# Substitutions in a minibinder against a Flavobacteriia thioredoxin domain-containing protein

The target was a thioredoxin domain-containing protein from Flavobacteriia.

Target sequence: MKMYSLLLILMFCGMVNAQESFEENVQDVEVIEEVEINWFTDFKTAKAAAKKQSKPMLVYFTGSDWCKPCVKLKKDFFNTPQFAEASEDYIVVMLDIPYRDDIITIEQKQINKDMQKKLRVSKFPTLLALDHNGRERNRMERYSFPDPQYYWEFMDNNERLFGL

Starting binder sequence: SRRMLEELIYQYEYFVALVPYLVKDITEQIENPEPDEESIEELEENIQWAMDMIRDEYQELMRMLRDYLRSLQ

The predicted pose of the binder on its target:
């Protein structure tokens, strides 16, 4: 993260303080900019929900504290209103495998590593599209050219595959 | 081009971060105090998988480097 981002935040906060009657407007802006998606973080629980709701799954493998392409993809694609809308037809699962041991429990990290091997995920990021029975139908690997258009094409293909 | 150079540096930074992640993962598996033949075979497979990941990302980095250098001609 660049030092300019911190300076911009501080300057923005100063402007907000000068307009304290703007608190509701600032909150409105923050609500609009904050995209909320209910990510599952455990594969087994997500798969049970997918089967019960007859929904396909999107399974996202990431390394939140070491994978720069993963962080960039999250900003460019997952944290958009367009993805939030598209994701409503899916059970969405984030399987984080961080380097540090204090971001998720050690137990959950091992479960996520076991799932990585089972699904043969050898690249980060990886986004899998599974049917409601957990069977893989499509995948997108890497984000070496940070252009989210390839991920939107992937979503268009998934919509055809699943009849959405 | 400048875009190609930035993408190459970005991929290089990813490659450099991948190795400590894999080393930590393997190290945690080695700390098994009572290995049997099954757990030894599993560790060997996990090491091979880690080496395959490194090889694949190294090959991608080399491809991107060649493309960048050729773009300067």
């Amino acid at each position: 993260m660049k030092m300019y981002s911190l300076l911009l935040i501080l300057m923005f906060c100063g402007m907000v303080n000068a307009q304290e009657s703007f608190e509701e407007n600032v909150q409105d802006v923050e609500v609009i900019e904050e995209v909320e998606i209910n990510w599952f973080t455990d594969f087994k629980t997500a798969k049970a929900a997918a089967k019960k709701q007859s929904k396909p799954m999107l399974v996202y493998f990431t390394g939140s504290d070491w994978c720069k392409p993963c962080v960039k993809l999250k900003k460019d694609f997952f944290n958009t209103p367009q993805f939030a809308e598209a994701s409503e037809d899916y059970i969405v699962v984030m399987l984080d495998i961080p380097y540090r041991d204090d971001i998720i429990t050690i137990e959950q990290k091992q479960i996520n590593k076991d799932m990585q091997k089972k699904l043969r995920v050898s690249k980060f990021p990886t986004l899998l599209a599974l049917d409601h029975n957990g069977r893989e139908r499509n995948r997108m690997e890497r984000y070496s050219f940070p252009d989210p258009q390839y991920y939107w094409e992937f979503m268009d293909n998934n919509e055809r595959l699943f009849g959405l | 081009s400048r875009r190609m150079l930035e993408e190459l540096i970005y991929q290089y930074e990813y490659f450099v971060a991948l190795v400590p992640y894999l080393v930590k993962d393997i190290t945690e598996q080695i700390e098994n105090p009572e290995p049997d033949e099954e757990s030894i075979e599993e560790l060997e497979e996990n090491i091979q998988w880690a080496m395959d990941m490194i090889r694949d990302e190294y090959q991608e980095l080399m491809r991107m480097l060649r493309d960048y250098l050729r773009s300067l001609q």

Every structure described here, and every gain, loss or tie, was computed rather than measured.

## Step 1: E57D

E57D, in the binder's second helix, ranked far lower than the starting design, which remained the parent for the next step. E57 had formed a salt bridge with target R142, and the variant could not be placed reliably on the target. Aspartate keeps the charge but is one methylene shorter, so reach probably mattered.

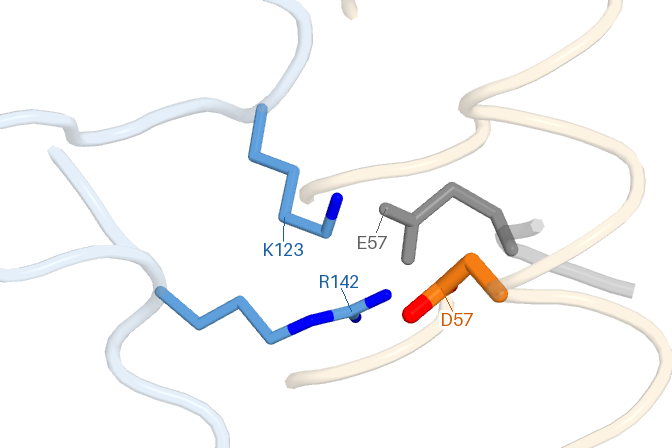
E57D overlaid on the parent's pose near target K123 and R142, with the old side chain gray, the new one orange and target residues blue. These views use one predicted model apiece and draw its polar contacts as dashes; the text counts only contacts that most of the models share.

## Step 2: E7W/Y14W

With E7W/Y14W in the first helix, the design ranked much lower and had no dependable pose. E7 had rested against target F145. Y14 had nestled among target W66, C67, P69 and F124, hydrogen-bonding to the F124 backbone. Tryptophan is bulkier and lacks that hydroxyl, which could spoil such a fit, although E7W may have contributed too.

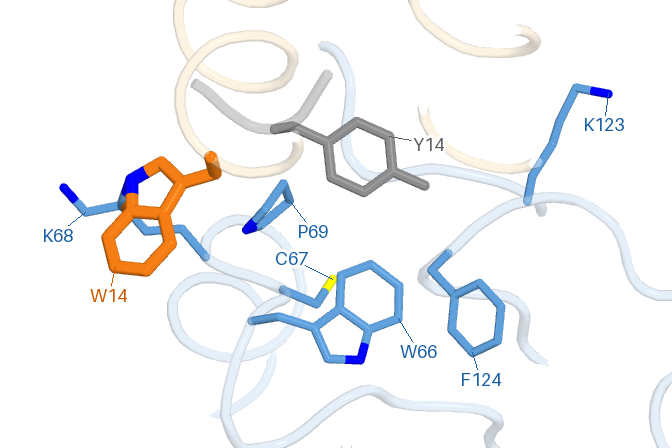
Y14W with target W66, C67, K68, P69, K123 and F124.

## Step 3: Y10K/E57A/R63Y

Y10K/E57A/R63Y also ranked far below the parent, with no trustworthy placement. Binder Y10 had lain against target P69 and K72, whereas binder R63 had made no lasting contact. Y10K brought positive charge to a site near a target lysine, and E57A removed the carboxylate paired with target R142. Either could have been costly.

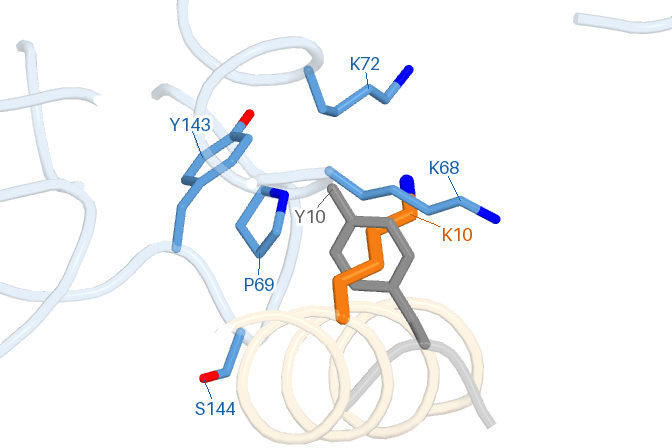
Y10K overlaid on the parent's pose, with target K68, P69, K72, Y143 and S144.

## Step 4: Q11Y

Q11Y ranked higher and became the parent. The glutamine, in the first helix, had only grazed target R142. Tyrosine hydrogen-bonded to that arginine and lay against target P69 and S144. Next door, binder Y10 gained contacts with target S144 and P146 and a hydrogen bond to the Y143 backbone. A ring with a polar tip apparently suited this partly polar loop.

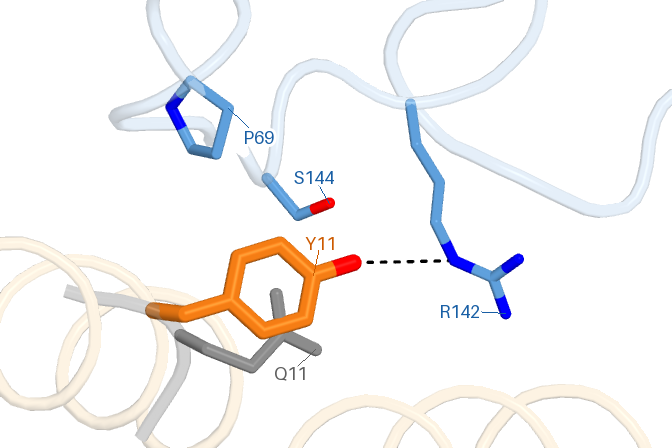
Q11Y with target P69, R142 and S144.

## Step 5: K24V/E42Q/W49A

The combination K24V/E42Q/W49A ranked much lower, and its docking became uncertain. Binder K24 had touched target Y99 and paired with D101, binder E42 had paired with target K117, and binder W49 had leaned on target S122. Charge pairing and a large ring were removed together, so the loss could not be assigned to one substitution.

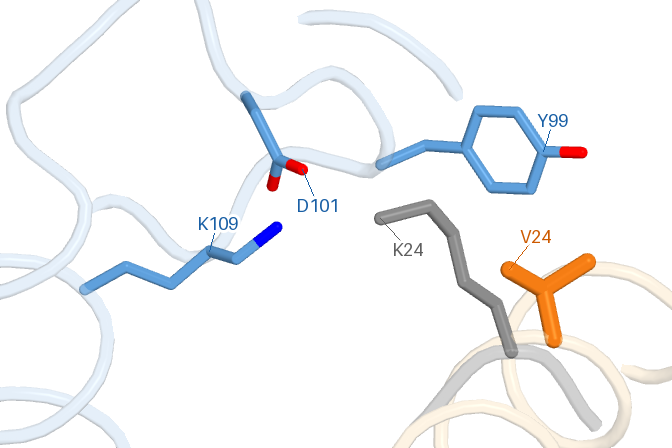
K24V with target Y99, D101 and K109.

## Step 6: K24E

On its own, K24E ranked far lower. The glutamate still touched target Y99, but the salt bridge to target D101 disappeared, as did the one between binder E28 and target K113. Lysine had sat near the like-charged target K109, yet reversing the charge brought no net benefit. Pairing with D101 seemed the more important interaction.

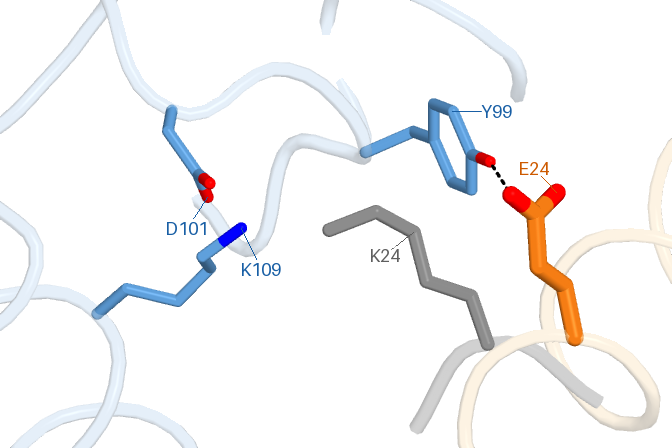
K24E with target Y99, D101 and K109.

## Step 7: Y11W

Y11W ranked below the parent. Tryptophan lay against target R142 and S144, but lost tyrosine's hydrogen bond to R142 and its contact with P69. Binder Y10, Y21 and E28 also lost contacts, with target S144, F124 and K113 respectively. Extra aromatic surface was apparently a poor substitute for a well-placed hydroxyl.

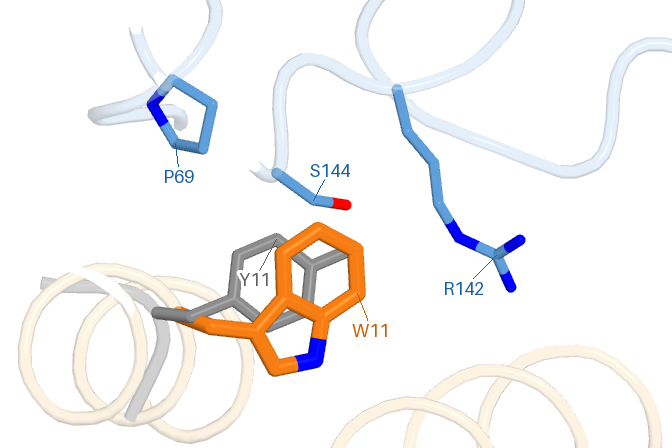
Y11W with target P69, R142 and S144.

## Step 8: Y10F/P20R/V23T

Y10F/P20R/V23T, all in the first helix, ranked higher and was carried forward. F10 sat against target K68 and P69, giving up tyrosine's contacts with K72, S144 and P146 and its bond to the Y143 backbone. P20 had scarcely reached target Y99, whereas R20 lay against it, joined by binder Y21. Position 23 stayed off the interface.

Replacing a proline may have steadied the helix, and arginine sits well against aromatic rings, but no substitution was isolated. The gain came despite binder Y11, Y21 and E28 losing contact with target P69, F124 and K113 respectively.

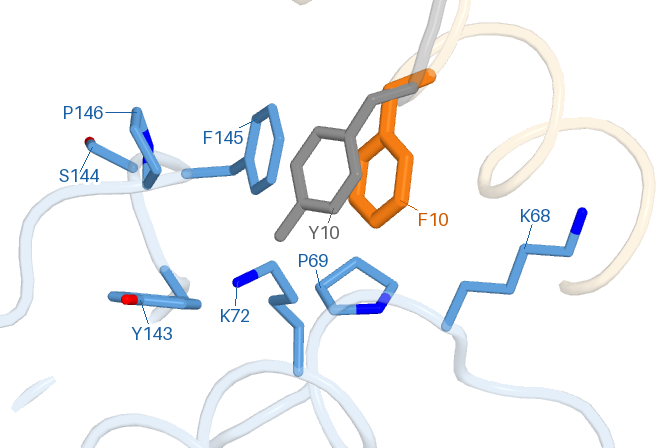
Y10F with target K68, P69, K72 and Y143 through P146.

## Step 9: Y21F/M53I

The pair Y21F/M53I ranked lower. F21 kept tyrosine's contacts with target W66, I97 and Y99. In the second helix, M53 had spanned target S122 and F124, but I53 reached only S122, while binder W49 moved from target S122 to K117. The shorter, branched isoleucine was a plausible culprit, though the missing hydroxyl at position 21 could also have mattered.

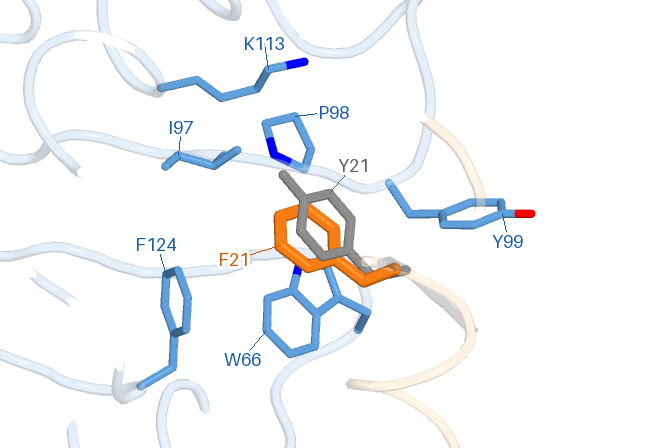
Y21F with target W66, I97, P98, Y99, K113 and F124.

## Step 10: E13V/D25A

E13V/D25A likewise ranked lower than the parent. These first-helix acids had formed salt bridges with target K68 and K113 respectively. V13 still touched K68, A25 barely reached K113, and binder Y21 lost target Y99. New contacts from binder F10 to target K72 and binder W49 to target K117 apparently did not make up for the lost charge pairing.

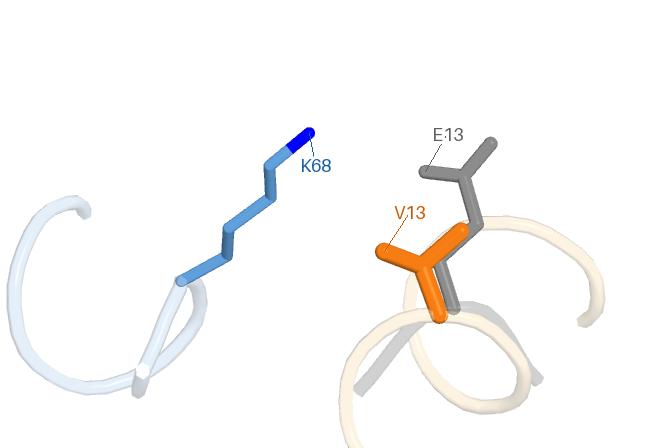
E13V with target K68.

## Step 11: L18N/E57Q

L18N/E57Q ranked far lower and yielded no convincing pose. L18N put a polar amide where leucine had covered target W66, and E57Q neutralized the partner of target R142. Every replacement of E57 had now coincided with an uncertain pose, suggesting a need for both length and charge, although only E57D was tested alone.

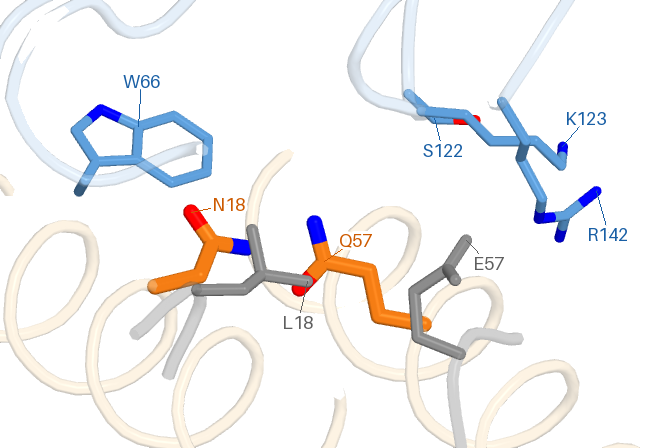
E57Q and L18N with target W66, S122, K123 and R142.

## Step 12: A17L/W49L

A17L/W49L ranked higher, giving a new parent. A17 had touched only target W66, while L17 extended to K68 as well. Binder E13 and Y14 also settled against K68, and binder E42 regained its salt bridge with target K117. W49 had rested on target R120 and S122, but L49 merely brushed K117 and S122.

Fuller packing around W66 and the aliphatic stem of K68 may explain the gain, though the substitutions were not separated. The large ring at position 49 was dispensable in this setting.

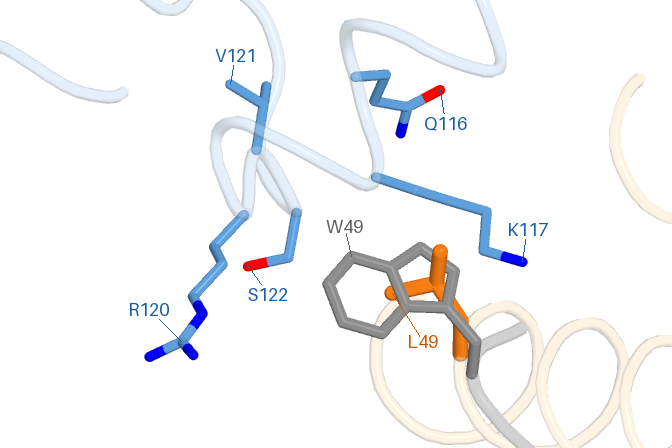
W49L with target Q116, K117, R120, V121 and S122.

## Step 13: E7H

E7H ranked about level with the parent and was not kept. Glutamate had touched target F145, whereas histidine contacted S144 and P146 and hydrogen-bonded to the S144 backbone. Binder Y11 and E60 also engaged S144. The contacts alone did not explain why these additions brought no gain.

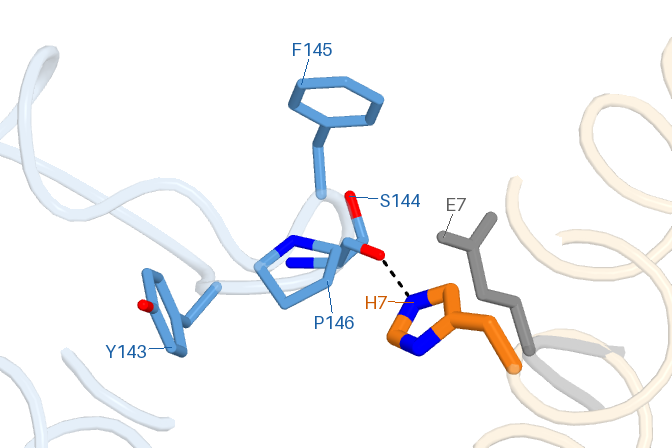
E7H with target Y143, S144, F145 and P146.

## Step 14: L18Y/N46F

For L18Y/N46F, the ranking was much lower. Y18 kept leucine's contact with target W66 and added a hydrogen bond to the S122 backbone. F46 lost asparagine's hydrogen bond to target K117 and found no stable partner. Binder E13 and Y14 no longer packed against target K68, and binder R20 lost its packing with target Y99. The larger ring at position 18 may have disturbed the first helix's seating, but N46F could share the blame.

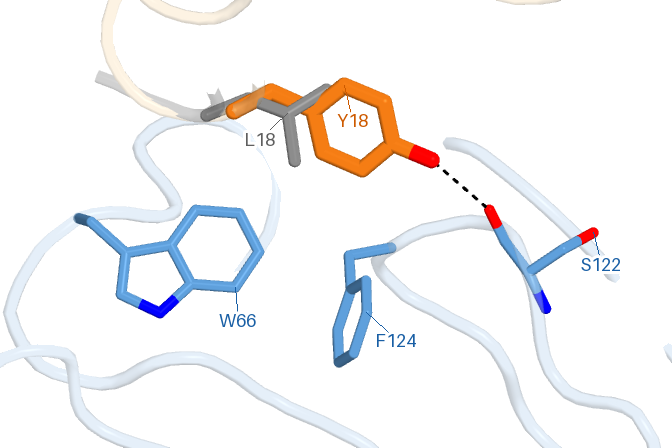
L18Y with target W66, S122 and F124.

## Step 15: F10W/E13D

F10W/E13D left the ranking essentially unchanged, and the parent stayed. W10 retained target K68 and P69 while exchanging F145 for K72 and P146. D13 preserved both the packing and the salt bridge with target K68. Position 10 thus seemed to have room for a larger ring, and position 13, unlike 57, tolerated a shorter acid in this pairing.

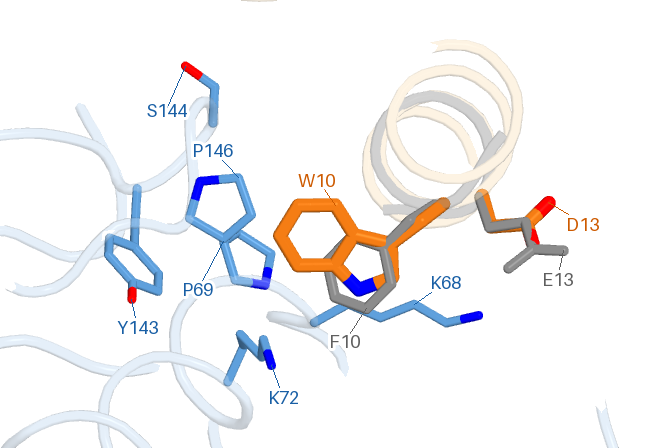
F10W and E13D with target K68, P69, K72, Y143, S144 and P146, the parent overlaid on the new pose.

## Step 16: R3Q/L17A/R20P

R3Q/L17A/R20P, which restored the starting residues at 17 and 20, ranked far lower. Q3 lost arginine's contact with target P146, and A17 kept target W66 but not K68. P20 hardly met target Y99, which arginine had both covered and hydrogen-bonded. Binder Y14 and Y21 also lost target K68 and Y99 respectively. This was consistent with L17 and R20 having driven the earlier gains, without proving either.

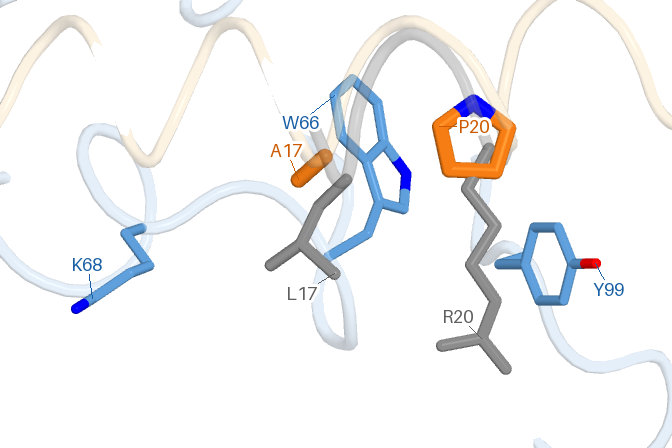
L17A and R20P with target W66, K68 and Y99.

## Step 17: L18Y/K24I/E60Y

L18Y/K24I/E60Y ranked far beneath the parent. The binder shifted on the target, with Y18 touching target W66 and F124 and bonding to the S122 backbone. Y60 kept glutamate's contact with target R142 and added a hydrogen bond to S144. I24 still touched target Y99 but lost lysine's bonds to that backbone and to D101. Binder Y14 and L17 both left target W66, and Y14 also left K68. Peripheral gains probably could not offset these losses.

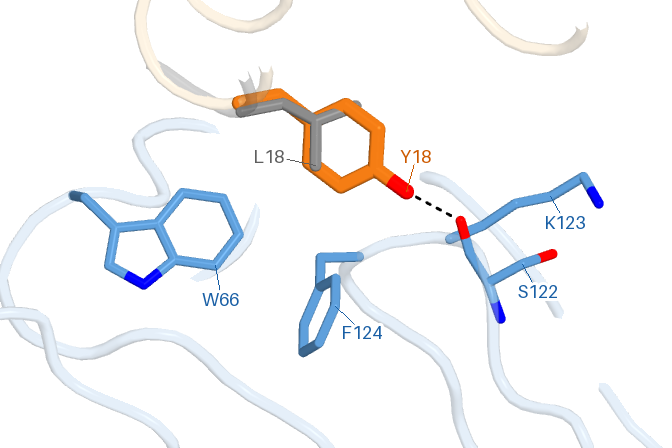
L18Y with target W66, S122, K123 and F124, the parent overlaid on the new pose.

## The resulting design

The best design was the parent from step 12, carrying Y10F/Q11Y/A17L/P20R/V23T/W49L. It ranked far higher than the start, and its interface was predicted with confidence.

Final binder sequence: SRRMLEELIFYYEYFVLLVRYLTKDITEQIENPEPDEESIEELEENIQLAMDMIRDEYQELMRMLRDYLRSLQ

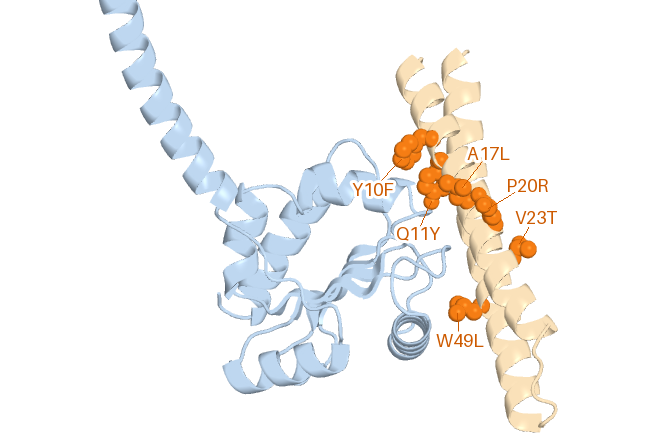
The final complex, with the target pale blue, the binder pale orange and side chains differing from the start as orange spheres.

## What the target wants from a binder

The predictions favored a hydrophobic first-helix face around target W66, built from binder Y14, L17, L18 and Y21, with Y14 bonded to the target F124 backbone and binder M53 against that residue. They also favored a ring at binder position 10 beside target P69, tyrosine at 11 for target R142, and arginine rather than proline at 20 for target Y99.

Around this core, the models preferred complementary charges. The clearest cases were binder E57 with target R142 and binder K24 with target D101. Acids at binder 13 and 25, facing target K68 and K113, were supported only jointly. Binder positions 7 and 49 allowed some variation.

The changes to avoid, by these predictions, were shortening E57, reversing the charge at 24 and enlarging Y11 to tryptophan. Replacing Y14, L18 or M53 also looked risky, though each was changed only in combination. Added contacts near target S144 did not by themselves ensure a higher rank.